Researcher: The surface this binder covers on anthranilate synthase is mostly loops, with a few strand residues alongside.

The target sequence is: MVEVLVIDNIDSFVYNLVQYIGELGAKPKVKINDISIEKIKTLNPEKIVISPGPGRPENAGNIIKIIQEFGPKIPILGVCLGHQGIAVAFDGTVGLSKNLMHGKVSVIKHDGKGIFKGIKNPFEGTRYHSLVVEEETLPDCFEVSARAIDEFEEIMAMRHKDFPIKGVQFHPESILTEEGKKIIKNFLDGE

The starting design, an 86-residue minibinder, is: NRLFDDFEDLLEEIAEGGMTEERRKRFLRYAEELRKIVEKIRDPEIQIEFLDVVTMLQDGVEHGMYLVVPRTIHFLRRVRRVAEAQ

The predicted pose of the binder on its target:
């Protein structure tokens, strides 16, 4: 059974993400984002999932340090705020979306690779965070794996070219995100 | 002030007895009142952050997602502190 450390960024719905991970046959363990590097080493998780949460990733406890320390070694999936933290950990920046969304569903196109293997293209996904990874500062070590289908085509997912690090701006744990559980399954399966 | 106390009381009810349809309706009503308070927050970055959370809470609760009460109380208390400080 794959042991997954879920870093909780004070997310009111974190257990919906945890429930999907458990239903998919993994063993999730939830820790608040102020967990130390040393304690994570002691837990020795096989994978890390970084939850959504409010505010800016720079202020989300230790997630930047966690991504920098473990991302080269342990598969990481960042969701919403966690996705943004991945970009910041590699010197990208986060700013306001050009299309401010409050409870809106976005149509998302993807490249059909990795976590998007076998996923409907395009698919509908929810996004609630007004902050997005700014494409102009996206580090060269990342490739964009999904975008919103609208006039701005903002980044909705990315992956590191060398390390097993992936981020999604949308919420795969939401009931309104088509095939969200399958995306999480692909991550757990090593895609 | 009364909204915050009433909302925390509801959250404690949910923690002890689960999310009933009566509690869901009260939650959504209180969340809409909270949105009105958040819309009066003067700092636009904080306002946008809080609106994102209120919208997520409303959608998640409406669609039956599992609500983690301590996280929601934490958010509610942050809103109260910011609103009362201005």
């Amino acid at each position: 059974m794959v042991e997954v450390l879920v870093i909780d960024n004070i997310d009111s719905f974190v257990y919906n993400l945890v429930q999907y991970i458990g239903e998919l046959g993994a063993k999730p363990k939830v820790k608040i984002n102020d967990i130390s590097i040393e304690k994570i080493k002691t837990l020795n998780p096989e994978k890390i999932v970084i939850s959504p949460g409010p505010g800016r990733p720079e202020n989300a406890g230790n997630i930047i340090k966690i991504i920098q320390e473990f991302g080269p070694k342990i598969p990481i999936l960042g969701v919403c705020l966690g996705h943004q933290g991945i970009a910041v950990a590699f010197d990208g920046t986060v700013g306001l979306s050009k299309n401010l969304m409050h409870g809106k569903v976005s149509v998302i196109k993807h490249d059909g690779k990795g976590i998007f293997k076998g996923i409907k293209n395009p698919f509908e996904g929810t996004r609630y965070h007004s902050l997005v990874v700014e494409e102009e500062t996206l580090p060269d070590c990342f490739e964009v794996s999904a975008r919103a289908i609208d006039e701005f085509e903002e980044i909705m997912a990315m992956r590191h070219k060398d390390f097993p690090i992936k981020g999604v701006q949308f919420h795969p744990e939401s009931i309104l995100t088509e095939e969200g559980k399958k995306i999480i399954k692909n991550f757990l399966d090593g895609e | 002030n009364r909204l915050f106390d009433d909302f925390e009381d509801l959250l404690e009810e949910i923690a002890e007895g689960g999310m009933t349809e009566e509690r869901r309706k009260r939650f959504l009503r209180y969340a809409e009142e909270l949105r009105k308070i958040v819309e009066k927050i003067r700092d636009p970055e904080i306002q946008i952050e809080f609106l994102d959370v209120v919208t997520m809470l409303q959608d998640g609760v409406e669609h039956g997602m599992y609500l983690v009460v301590p996280r929601t109380i934490h958010f509610l208390r942050r809103v109260r502190r910011v609103a009362e400080a201005q």

How do they meet?

Modeller: All structures and binding outcomes here are computed predictions, not experimental measurements. The binder's third helix lies across target F13, P54, H102 and Y128. The following loop and fourth helix cover the target stretch from D8 to N16. Each candidate is compared with the template, the best design so far.

Researcher: Could M65K/R78V strengthen binding?

Modeller: No, predicted binding falls sharply, with no reliable pose. Binder M65 nestles against target F13, N16, E173 and S174, while binder R78 only grazes target P54. Burying a lysine's charge may be the larger cost, though the swaps aren't separated.

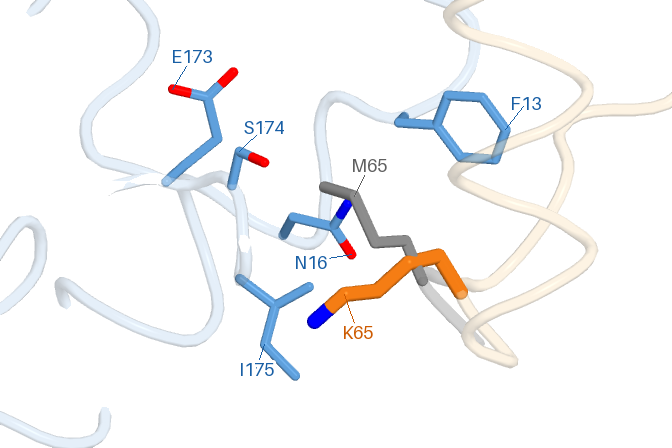
M65K near target F13, N16, E173 and S174, with the old side chain gray, the new one orange and target residues blue. In every panel, a dashed line is a polar contact in that particular model; the text goes by what most predictions agree on, which may be fewer bonds.

Researcher: What does H63F/L67S do to affinity?

Modeller: It greatly lowers predicted affinity and leaves the binder's placement uncertain. In the template, H63 rests on target I175 and L176, and L67 on target F13. A small, polar serine probably covers that ring poorly.

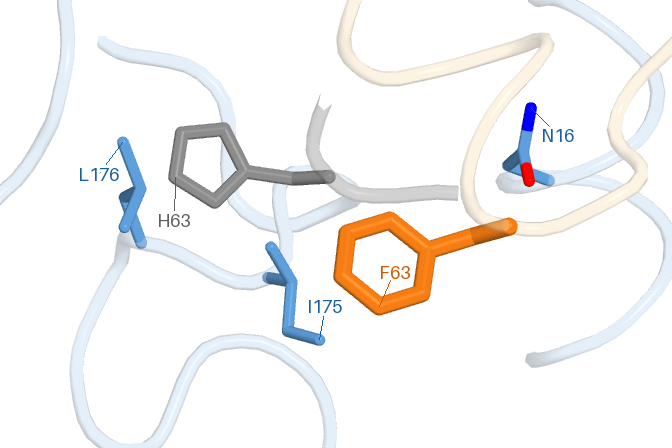
H63F, overlaid on the template's pose, near target I175 and L176.

Researcher: Does binding go down after T55H/L57T?

Modeller: Yes, steeply, and the prediction settles on no clear complex. Binder T55 fits against target H102 and Y128, where histidine may be too bulky. Threonine at binder position 57 would also offer target F13 less nonpolar surface than leucine.

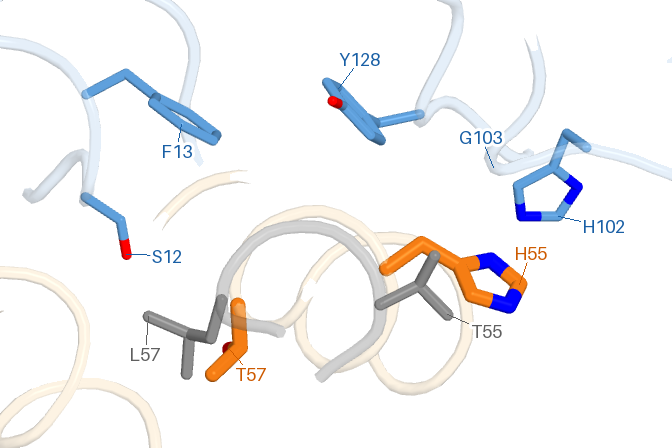
T55H/L57T beside target F13, H102 and Y128.

Researcher: Could L57N/D59Q/Y66E boost binding?

Modeller: No, it likely weakens it greatly, and no dependable pose emerges. Polar side chains replace those lying against target F13 and Y15, plausibly sacrificing hydrophobic contact. Binder D59's hydrogen bond to target Y128 may suffer too.

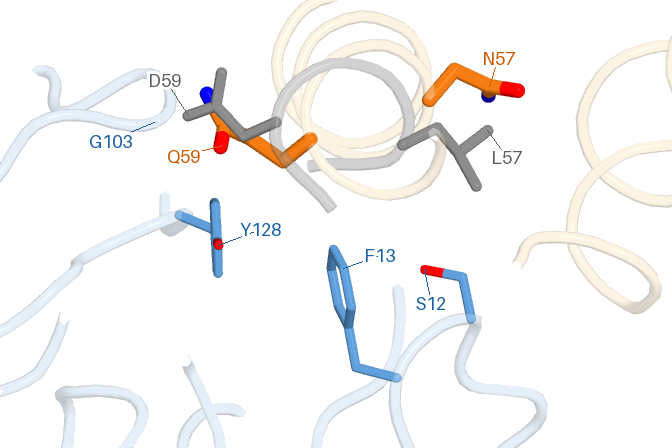
L57N and D59Q with target F13 and Y128.

Researcher: How does D52H/M56L/M65N affect affinity?

Modeller: Computed affinity drops heavily, and the new contacts are uncertain. Binder D52 hydrogen-bonds to target H102 and S130, and both methionines touch target F13. The swaps may disrupt a polar anchor and hydrophobic packing together.

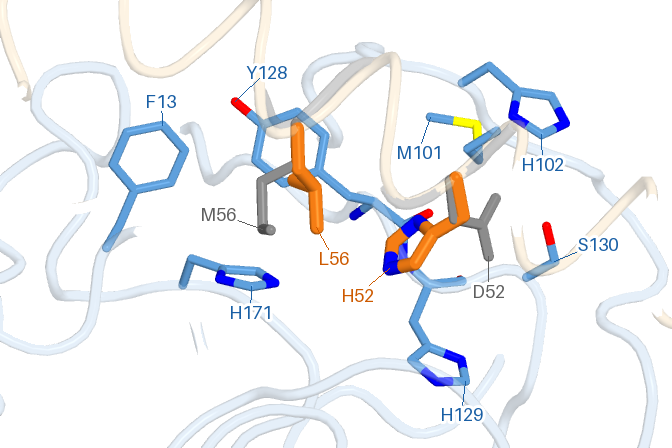
D52H and M56L, overlaid on the template's pose, near target F13, H102, Y128 and S130.

Researcher: Is binding weaker with E49R/G60I?

Modeller: Yes, it is predicted to be far weaker, with no settled placement. Binder E49 lies on target P54 and G55, and binder G60 skims target F13. Reversing a charge or forcing isoleucine into glycine's space could each be responsible.

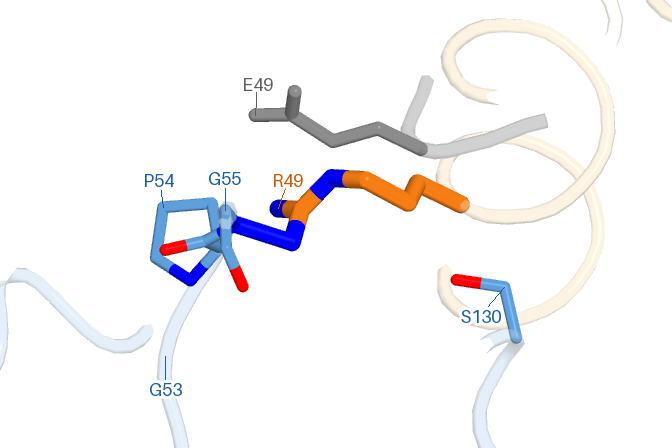
E49R beside target P54 and G55.

Researcher: Could H63F/V68T/T72H tighten binding?

Modeller: No, it likely reduces it. Binder F63 trades target I175 for K104, and binder T68 keeps the backbone hydrogen bond with target S12. However, binder H72 loses threonine's hydrogen bond to that serine, and binder D52 loses its bond to target H102. Those losses may explain the decline.

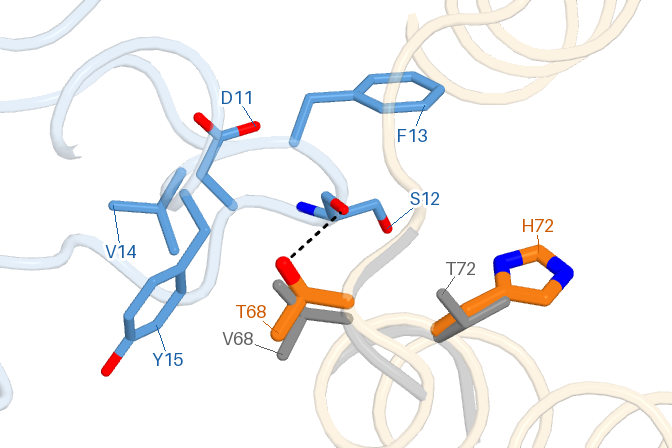
V68T and T72H near target S12, V14 and Y15.

Researcher: What happens to affinity with T55V/Y66R?

Modeller: Modelled affinity falls a long way, without a trustworthy pose. Valine removes a hydroxyl beside target H102 and Y128, while arginine replaces the ring lying against target Y15. Either could matter.

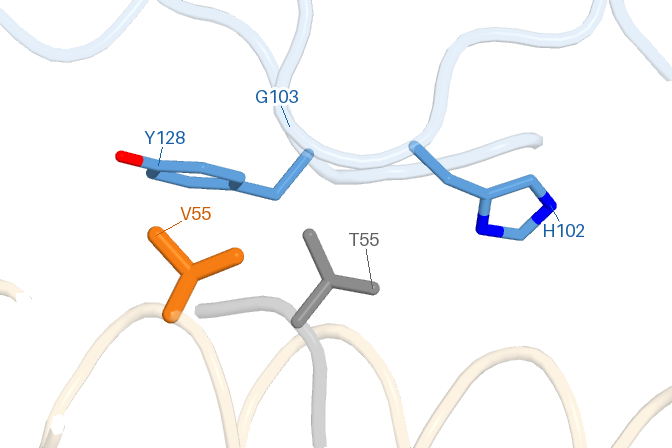
T55V, overlaid on the template's pose, near target H102 and Y128.

Researcher: Does E49M/D52E reduce binding?

Modeller: Yes, predicted binding is much weaker. Binder M49 keeps target G55 but loses P54. Binder E52 still hydrogen-bonds to target S130, though no longer to H102. The longer acid may fit less well, but these modest changes don't fully explain so large a drop.

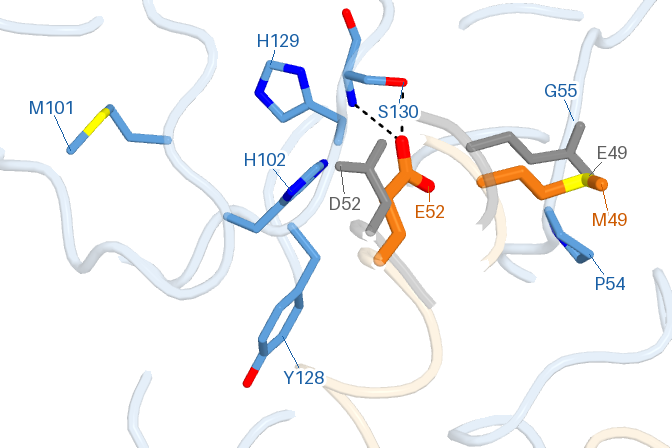
E49M/D52E with target P54, G55, H102 and S130.

Researcher: Could I48L/R71H increase affinity?

Modeller: Yes, predicted affinity rises greatly, and this becomes the template. Binder R71's salt bridge with target D8 gives way to a histidine that hydrogen-bonds to and packs against that aspartate, still touching target I10 and D11. Binder L48 only brushes target L96, which isoleucine contacts more fully. Elsewhere, binder E49 gains a hydrogen bond to the backbone of target G55, and binder D52 loses its bond to target H102. The compact ring may sit better than a flexible arginine, but neither swap can take sole credit.

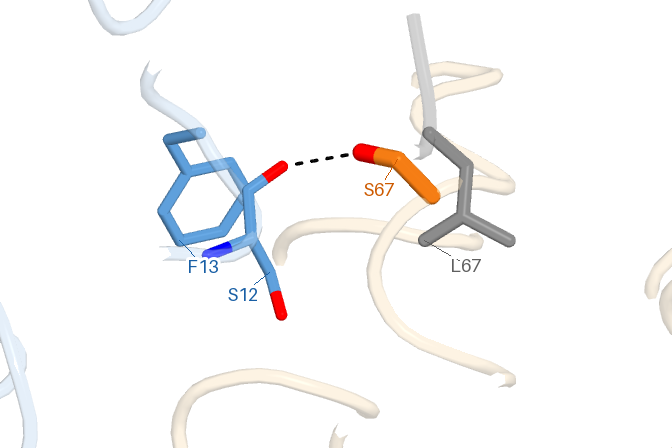
L67S beside target S12 and F13.

Researcher: Taking the starting design as the reference, what about L57V/L67S/H74F and D52E/L67Y/V68L, which precede that candidate?

Modeller: Each is predicted to bind far more weakly, with no clear pose, and neither is kept. L57V/L67S/H74F shortens two leucines that touch target F13, probably uncovering its ring, whereas binder H74 hardly reaches target I10. D52E/L67Y/V68L enlarges the side chains facing target S130, F13 and Y15, which may crowd the interface.

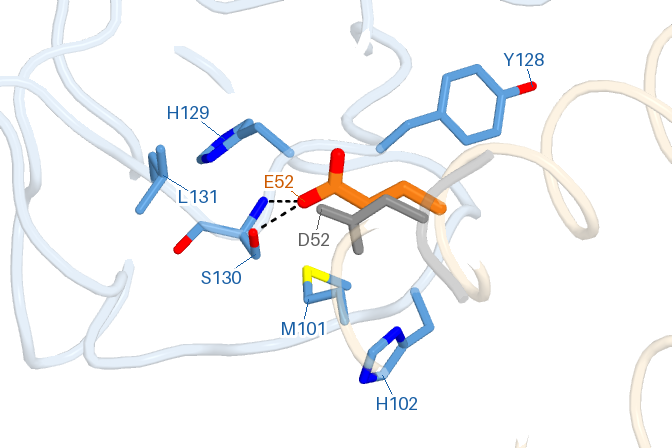
D52E near target H102, Y128, H129 and S130.

Researcher: So which swaps does the template now carry?

Modeller: Only I48L/R71H.

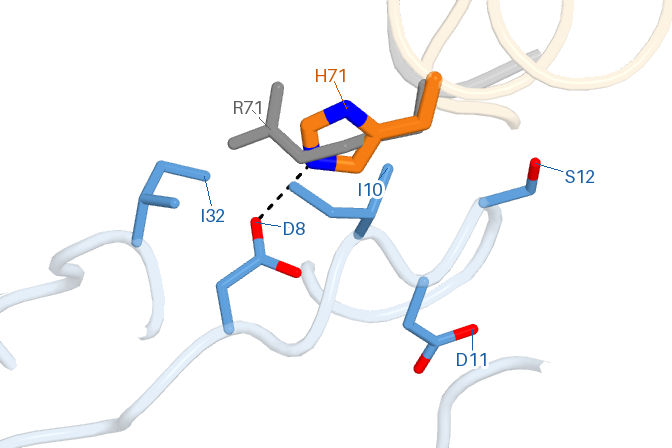
R71H beside target D8, I10, D11 and S12.

Researcher: Could L51Y/Y66N improve binding?

Modeller: No, it likely weakens it. Binder Y51 adds a contact with target H102. Binder N66 keeps the backbone hydrogen bond to target N16 but gives up the packing against Y15, and binder M65 slips off target E173. The lost aromatic contact may outweigh the gain.

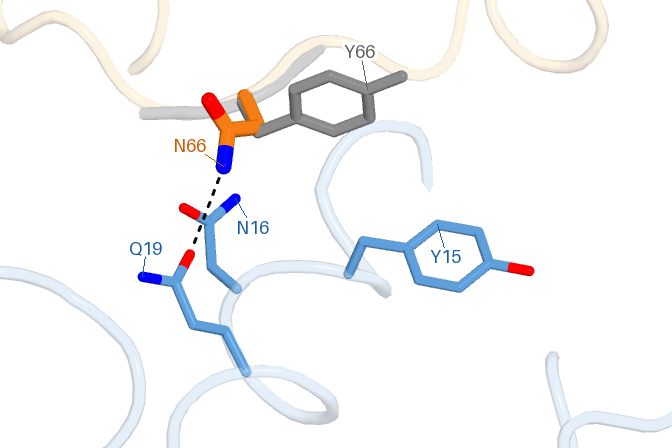
Y66N near target Y15 and N16.

Researcher: What does E45D/V61F/L67S do to affinity?

Modeller: It lowers computed affinity severely, leaving no credible pose. Shortening binder E45 may break its salt bridge with target R56, and the other swaps reshape the surface facing target F13. Every candidate carrying L67S fares badly, although that swap never appears alone.

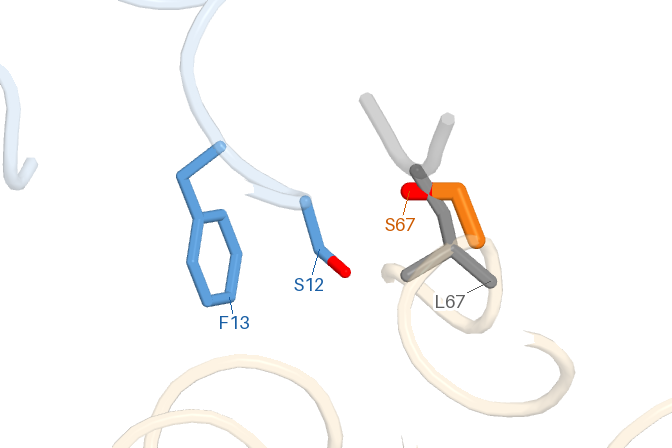
L67S with target S12 and F13.

Researcher: Does binding fall after Y66A/L67F?

Modeller: Yes, it is expected to fall. Binder F67 touches target S12 as well as F13, but binder A66 loses target Y15, and binder M65 loses target E173 and S174. As with asparagine, the backbone bond to target N16 survives, suggesting that the tyrosine ring itself contributes.

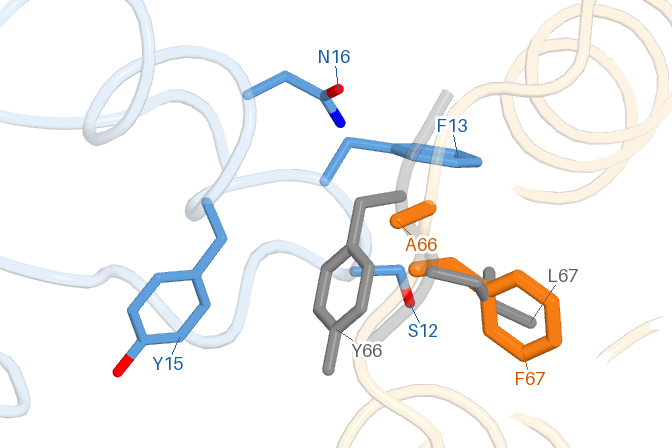
Y66A/L67F beside target S12, F13, Y15 and N16.

Researcher: Could D59F/V68S/H74Y strengthen binding?

Modeller: Yes, it likely does, and this becomes the template. Binder F59 gives up aspartate's hydrogen bond to target Y128 but spreads across target G103, T126, Y128 and L176. Binder S68 keeps the backbone bond with target S12 while losing Y15, and binder Y74 touches target I10 as histidine does. Binder D52 and T55 no longer pack against target Y128, and binder E49 loses its bond to target G55. Broader nonpolar coverage by phenylalanine plausibly compensates, although the gain belongs to the three swaps together.

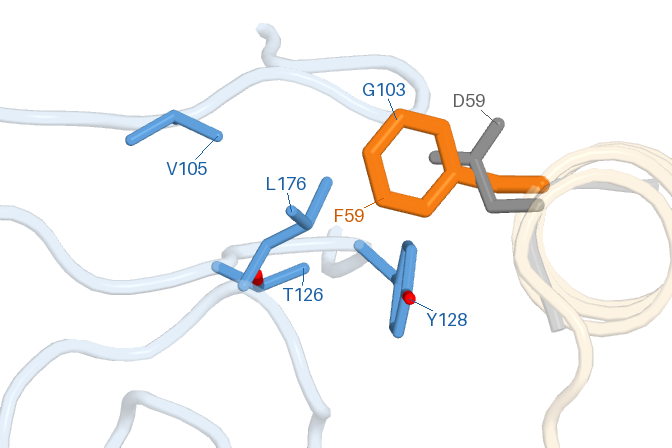
D59F among target G103, V105, T126, Y128 and L176.

Researcher: Which design is best overall?

Modeller: The one carrying I48L/D59F/V68S/R71H/H74Y, which has a confidently modelled interface and is predicted to bind far better than the start.

Its sequence is: NRLFDDFEDLLEEIAEGGMTEERRKRFLRYAEELRKIVEKIRDPEIQLEFLDVVTMLQFGVEHGMYLSVPHTIYFLRRVRRVAEAQ

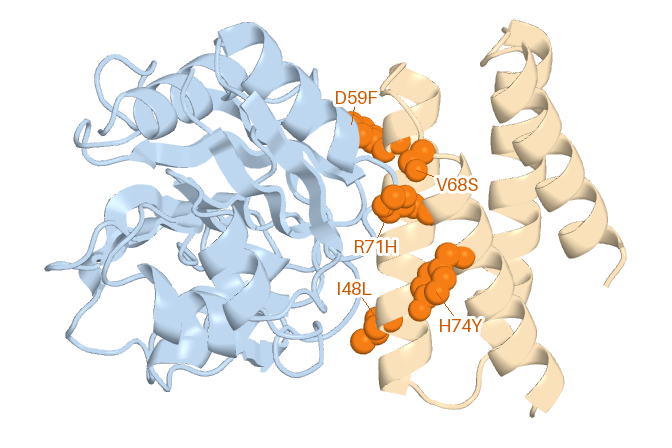
The final complex, with the target pale blue, the binder pale orange and side chains that differ from the start as orange spheres.

Researcher: What does this target want from a binder?

Modeller: The predictions favor hydrophobic cover for target F13 from binder M56, L57, M65 and L67, and an aromatic ring at binder position 66 against target Y15. They favor short polar anchors too: binder D52 bonded to target S130, and binder T72 to target S12. Binder position 68 holds that same S12 through its backbone, with either valine or serine.

The favored combination also has phenylalanine at binder position 59, beside target Y128 and L176, and histidine at 71, against target D8. Because the swaps come in groups, each preference is an inference. On that basis, avoid small or polar replacements around target F13, removing the ring of binder Y66, and enlarging binder D52 or T72.